Side-chain swaps in a minibinder against a Lactobacillaceae transcription regulator

The target is a transcription regulator from Lactobacillaceae.

Target sequence: MSPKELKDQKLTDIFKALMGLLKERSFEEISVTMLAKRAGVSRAYYYKNFSTFEDIVNKYEMLRIITYLRQLPDAAGFTLETLMTHYFQLVLVDRDDQLVLISTGKEQILIKTFHTVLVYLLRNKLIPLSERTTDPYWGDYFSGAVINLSISWLKQGATESPQFMGRKIATFVN

Starting binder sequence: MSEEEDEIDEELIEKYFRALGRAFAKAHSSPDPEEREYYFEIAEKLLKKIFKIQERREARRRR

A model of the two together, with the target as the first chain:
């Protein structure tokens, strides 16, 4: 395991420990000692790498973005449907953690993270541009809509496939 | 002052998004696994800079 892989694994471990603790108690009831013990890391590791528990979430979401972008197919031939299908596949894999974040009122982190990826895709012309998508407010609109739809989908058991959800999104913005 | 800071941050974010696109393009087009990882690491650093700027802008809006 490379140093980079080990670092990413430690971030994943502390994030998963935080999610597990949040199933039992609120953010305010979690101590650094409790989190470090659950994660199998030292208190010193926490203070060296993170300023708050929310910082753990933000940094883990960044890792998810990088994972998503690494997994994207060749840039040629992207459609909104295929990009959203990949997004819903990622959401399904992380369903339990996403639901924990939602239950603690942290959905704004999900919206901001999604918006960052969307802006990246638009700025680099990796999705089809239109009069609609070049509107400066479209990114905020689309990000809010997709995140809210993904929340509804997860809460209802995620019964439709990621592909069905990708098509649904593409149909709504057509 | 705060409007000037927002304009500077917008220029920096734009610059970093373009660099991020170039890094991913190089990573995705390379057949060499070592070169792919190199550009993915550059992309991660650039994304970190973008998030830092976004956090800075959010803090200003809260003041």
């Amino acid at each position: 395991m490379s140093p980079k892989e080990l670092k990413d694994q430690k971030l994943t471990d502390i994030f998963k420990a935080l999610m597990g603790l949040l199933k039992e108690r609120s953010f305010e009831e979690i101590s650094v000692t409790m989190l470090a013990k659950r994660a199998g890391v030292s208190r010193a590791y926490y203070y060296k790498n993170f300023s708050t528990f929310e910082d753990i979430v933000n940094k883990y979401e960044m890792l998810r973005i990088i994972t998503y972008l690494r997994q994207l197919p060749d840039a040629a031939g992207f459609t909104l449907e295929t990009l959203m299908t990949h997004y819903f596949q990622l959401v399904l894999v992380d369903r339990d953690d996403q639901l924990v974040l939602i239950s603690t009122g942290k959905e704004q982190i999900l919206i901001k993270t999604f918006h960052t990826v969307l802006v990246y895709l638009l700025r680099n012309k990796l999705i089809p541009l239109s009069e609609r998508t070049t509107d400066p407010y479209w990114g905020d609109y689309f990000s809010g809509a997709v995140i809210n739809l993904s929340i509804s989908w997860l809460k209802q058991g995620a019964t439709e496939s990621p592909q069905f959800m990708g098509r649904k999104i593409a149909t709504f913005v057509n | 002052m705060s409007e000037e800071e927002d304009e500077i941050d917008e220029e920096l974010i734009e610059k970093y998004f373009r660099a991020l696109g170039r890094a991913f393009a190089k990573a995705h087009s390379s057949p060499d696994p070592e070169e792919r990882e190199y550009y993915f690491e550059i992309a991660e650093k650039l994304l970190k800079k973008i998030f830092k700027i976004q956090e800075r802008r959010e803090a200003r809006r809260r003041r």

Nothing here was measured at the bench; all structures and effects on binding are computed predictions.

The first design swaps the binder's K48 for glutamate (K48E), and predicted binding is essentially unchanged. On helix 2, K48 lies against target M62, near the like charge of target K7. Glutamate keeps the M62 contact and removes the repulsion, which apparently costs little. The starting sequence remains the working design.

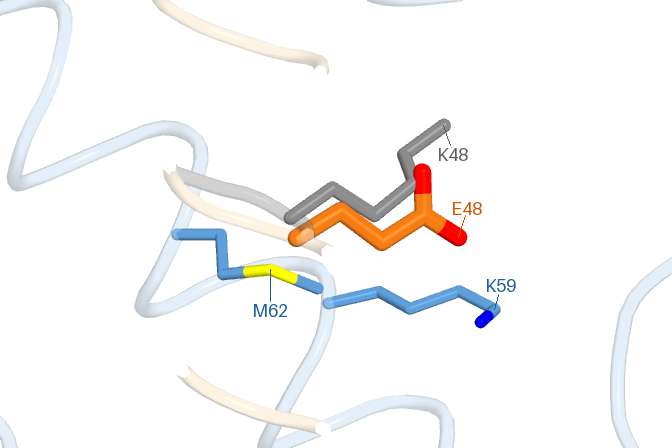
K48E beside target K59 and M62, with the old side chain gray, the new one orange and target residues blue. Only one of the repeated predictions is pictured each time, with dashes for its possible hydrogen bonds; the description keeps to bonds found in a majority of the models.

Together, F17R and E58W are predicted to impair binding severely. F17, on helix 1, rests against target T116, V119 and Y120, while E58, on helix 2, forms a salt bridge with target K112. The variant cannot be placed reliably. Putting charge into a largely nonpolar patch and losing an ion pair could both hurt, and neither swap is kept.

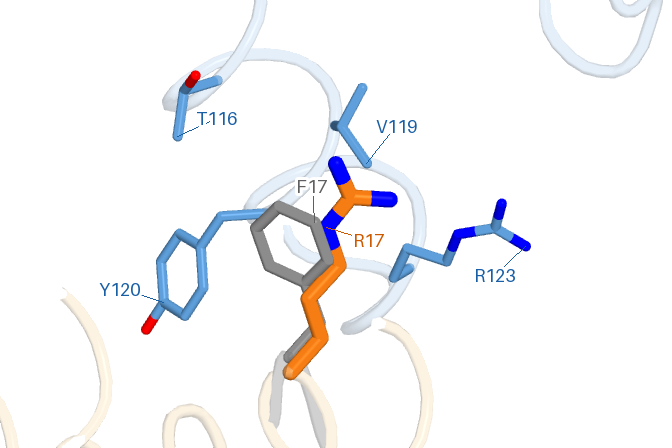
F17R laid onto the earlier design's pose, with target T116, V119, Y120 and R123.

E37Y brings a large predicted loss and is dropped. E37, on helix 2, pairs with target R70. The new pose is uncertain, but tyrosine lacks the negative charge, suggesting that this salt bridge matters.

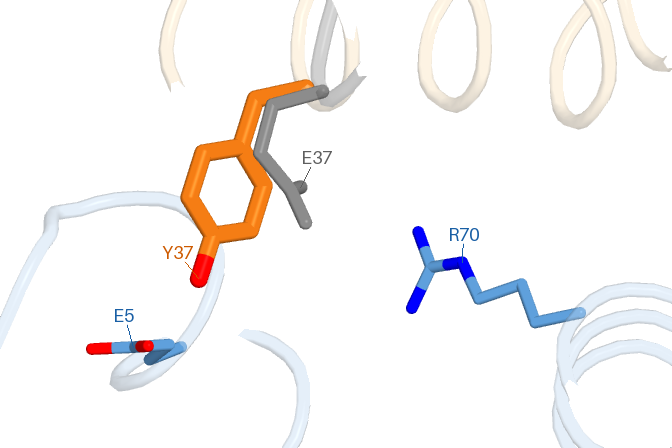
E37Y with target E5 and R70.

With E10Q, the design underperforms in silico. E10, on helix 1, forms a salt bridge with target R123. Glutamine is similar in size but neutral, so the missing charge is the likely cause, although no dependable pose confirms it. E10 stays.

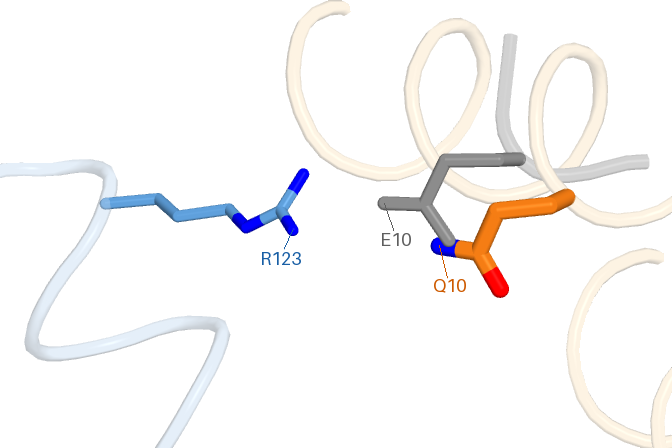
E10Q with target R123.

A43Q and E44D, made together on helix 2, are predicted to weaken binding. A43 only grazes target I66, whereas E44 lies against it and pairs with target K4. Glutamine may crowd the site, or the shorter aspartate may fall short of K4. With the new pose unresolved, the cause stays open, and both swaps are discarded.

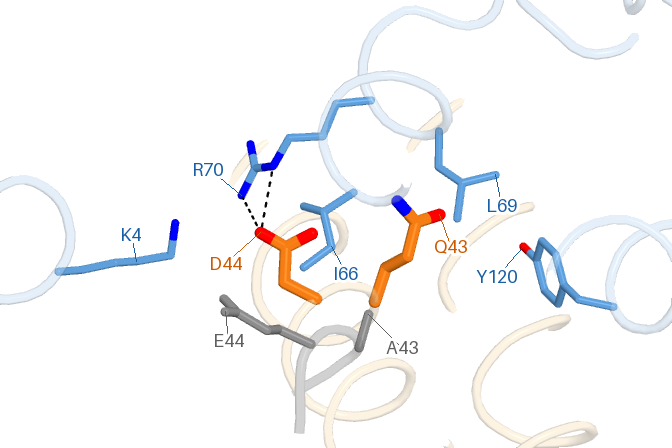
A43Q and E44D with target K4, I66, L69, R70 and Y120.

E44I makes the modelled interface deteriorate sharply. Isoleucine could in principle suit target I66 and relieve repulsion from target D8, but it cannot form the salt bridge to target K4, and no reliable pose emerges. Glutamate stays, perhaps favored for both its charge and its reach.

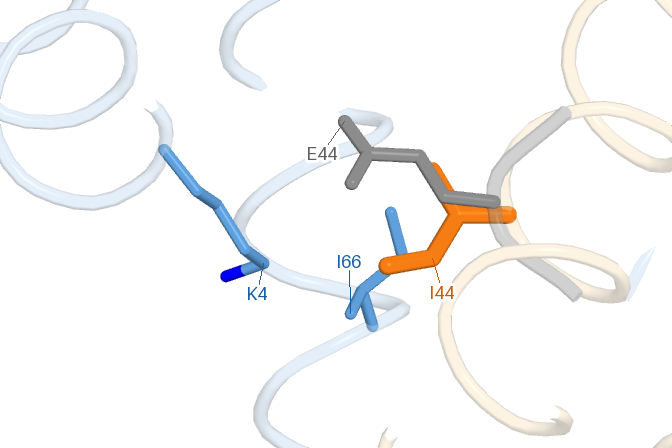
E44I with target K4 and I66.

L20M is predicted to improve binding greatly. Both leucine and methionine at this helix 1 position lean on target Y120, so that contact alone does not explain the gain. Unbranched, flexible methionine may fit the ring better and let the helices settle. Elsewhere, binder F24 gains target R70 and binder F51 gains target K112. Binder H28 trades packing against R70 for a hydrogen bond to its backbone, and binder Q54 loses its hydrogen bond to target T116. This becomes the working design.

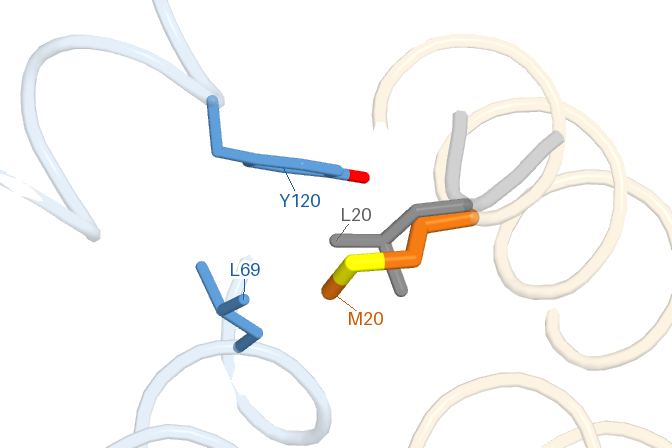
L20M with target L69 and Y120.

Adding E14D and H28K, both on helix 1, yields a predicted gain. D14 keeps the salt bridge to target R123 but gives up glutamate's packing there. H28 touches target D74 and hydrogen-bonds to the backbone of target R70; K28 bonds instead to the backbones of target L69 and L72 while lying along R70 and D74. Lysine's long reach and terminal amine plausibly suit the carbonyls where this target helix gives way to a loop, but neither swap can be credited separately. Both are carried forward.

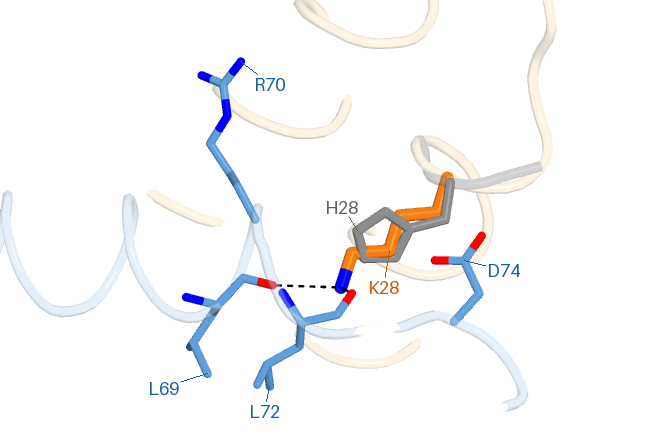
H28K with target L69, R70, L72 and D74.

The G21F design underperforms the working design by a wide margin in silico. G21, on helix 1, has only glancing contact with target Y120 and N124. Phenylalanine presses against both and reaches target L126, but the backbone hydrogen bond between binder F17 and N124 disappears, as does binder F51's contact with target K112. The ring may wedge the surfaces out of alignment even as it adds contacts. Glycine is retained.

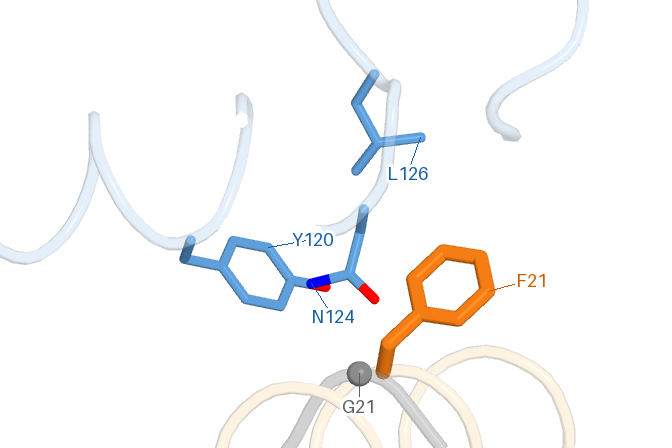
G21F with target Y120, N124 and L126.

A43I is predicted to impair binding. Alanine brushes target I66, and isoleucine merely extends that light touch to target L69. Binder F24 and K28 both lose their packing against target R70, although other contacts form nearby. The added bulk seems to disturb its neighbors for little return, so the swap is dropped.

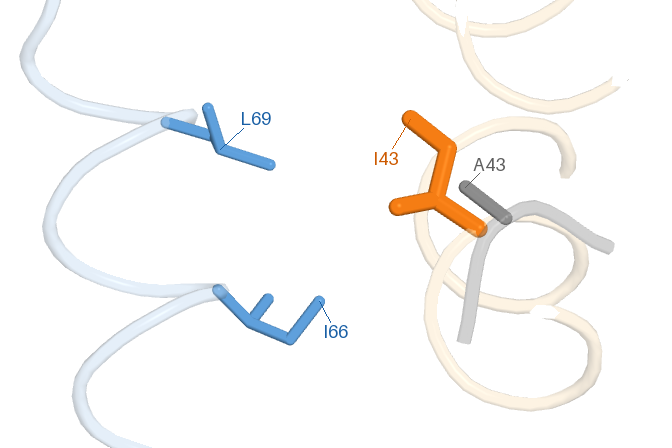
A43I with target I66 and L69.

With F51W, the modelled interface improves. In the working design, F51 on helix 2 contacts target M62 and K112. Tryptophan keeps these, spreads onto target N58, I65 and I109, and hydrogen-bonds to target T116. Its larger ring system and NH donor appear well matched to a broad nonpolar patch with a hydroxyl beside it. W51 joins the working design.

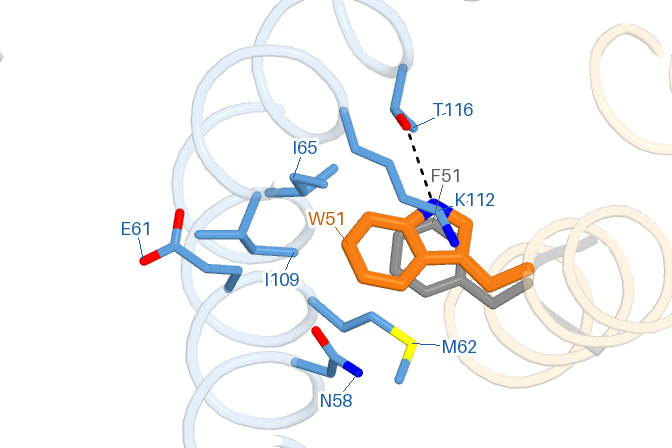
F51W with target N58, E61, M62, I65, I109, K112 and T116.

Combining M20F with F24W produces a large predicted loss. M20 meets target Y120, and F24, a turn along helix 1, nestles among target I66, L69, R70 and Y120. The variant has no trustworthy pose. Enlarging both neighbors may overfill the space around Y120, and the pair is set aside.

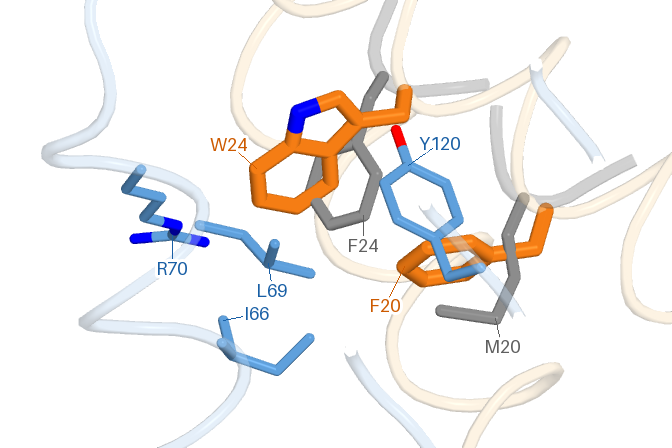
M20F and F24W with target I66, L69, R70 and Y120.

F24W paired with K28H is predicted to weaken binding greatly. Of phenylalanine's target partners, W24 keeps only L69. H28 loses lysine's hydrogen bonds to the target backbone and just skims target L72 and D74. New salt bridges elsewhere evidently do not compensate. Tryptophan may fit poorly here, though the accompanying swap prevents a firm conclusion. The working design stands.

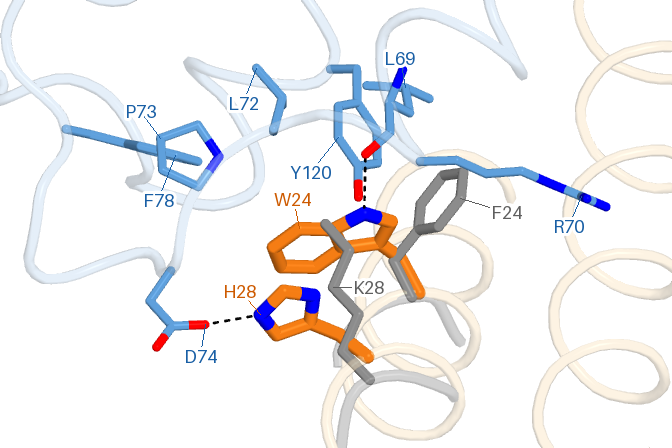
F24W and K28H with target L69, R70, L72, P73, D74, F78 and Y120.

With F24R and E44R, the modelled interface deteriorates drastically. One arginine replaces a well-packed ring, and the other reverses the charge facing target K4. Their contacts cannot be assigned with confidence, but repulsion from target R70 and K4 is plausible. Neither is kept.

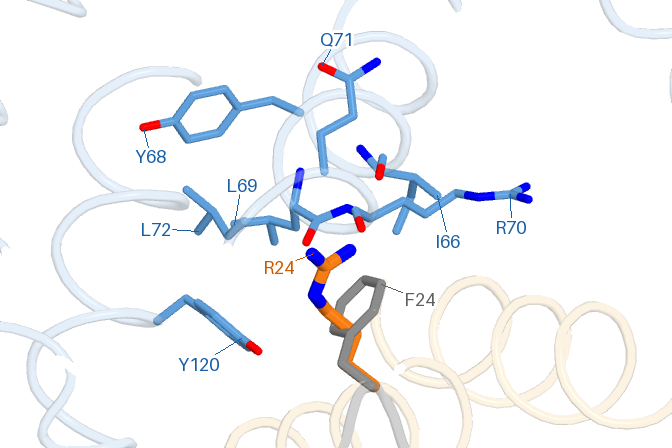
F24R laid onto the earlier design's pose, with target I66, Y68, L69, R70, Q71, L72 and Y120.

R18K and F40Y leave predicted binding about where it is. On helix 1, either basic residue scarcely reaches target R123 and N124; on helix 2, either ring lies against target R70. These conservative swaps preserve the contacts and are not adopted.

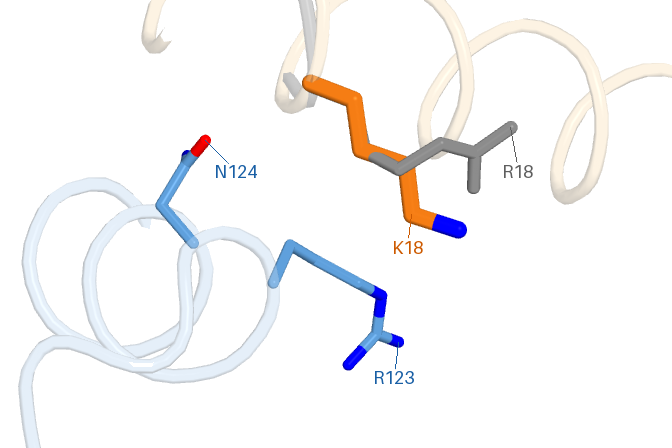
R18K with target R123 and N124.

A43I, now tried with W51 in place, underperforms in silico. Isoleucine again only grazes target I66 and L69, and binder F24 and K28 again lose their packing against target R70. K28's hydrogen bond also moves from the backbone of L69 to that of R70. Alanine stays, probably because its small size leaves these neighbors undisturbed.

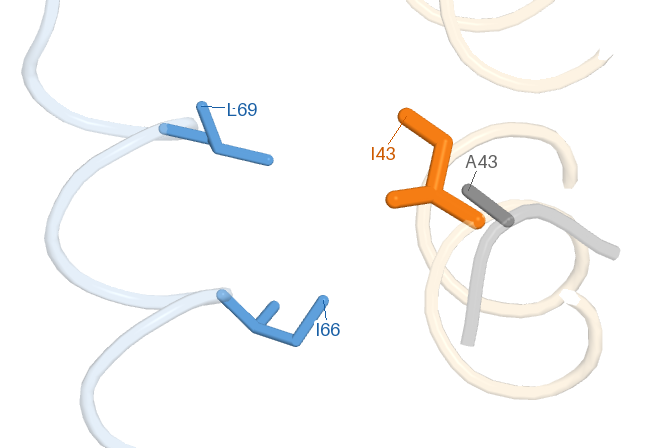
A43I with target I66 and L69.

The best design overall carries E14D, L20M, H28K and F51W. It is predicted to bind far better than the start, and its interface is modelled with confidence.

Final binder sequence: MSEEEDEIDEELIDKYFRAMGRAFAKAKSSPDPEEREYYFEIAEKLLKKIWKIQERREARRRR

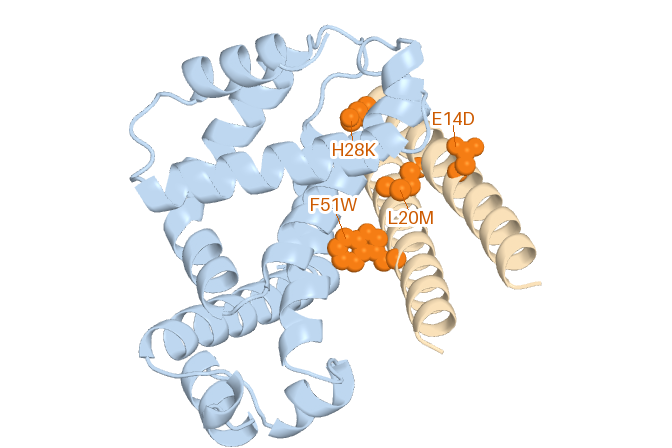
The whole final complex, with the target pale blue, the binder pale orange and side chains that differ from the start as orange spheres.

For this target, the predictions favor a nonpolar core with closely matched side-chain sizes. Binder F17 and flexible M20 gather around target Y120, binder F24 covers target I66 and L69, and binder L47 rests on target M62, I65 and I66. At binder position 51, a broad aromatic that can hydrogen-bond to target T116 is preferred.

Around that core, the predictions favor binder glutamates at 37 and 44, facing target R70 and K4, with either phenylalanine or tyrosine at 40 against R70. Aspartate at 14, facing target R123, and lysine at 28, reaching the target backbone, are supported as a pair. Binder E10 is worth retaining on the early evidence, although its salt bridge is absent from the final model. The predictions argue against removing the acidic charges, adding bulk at binder positions 21 and 43, and, on evidence from paired swaps only, placing arginine at 17 or 24 or enlarging 20 and 24.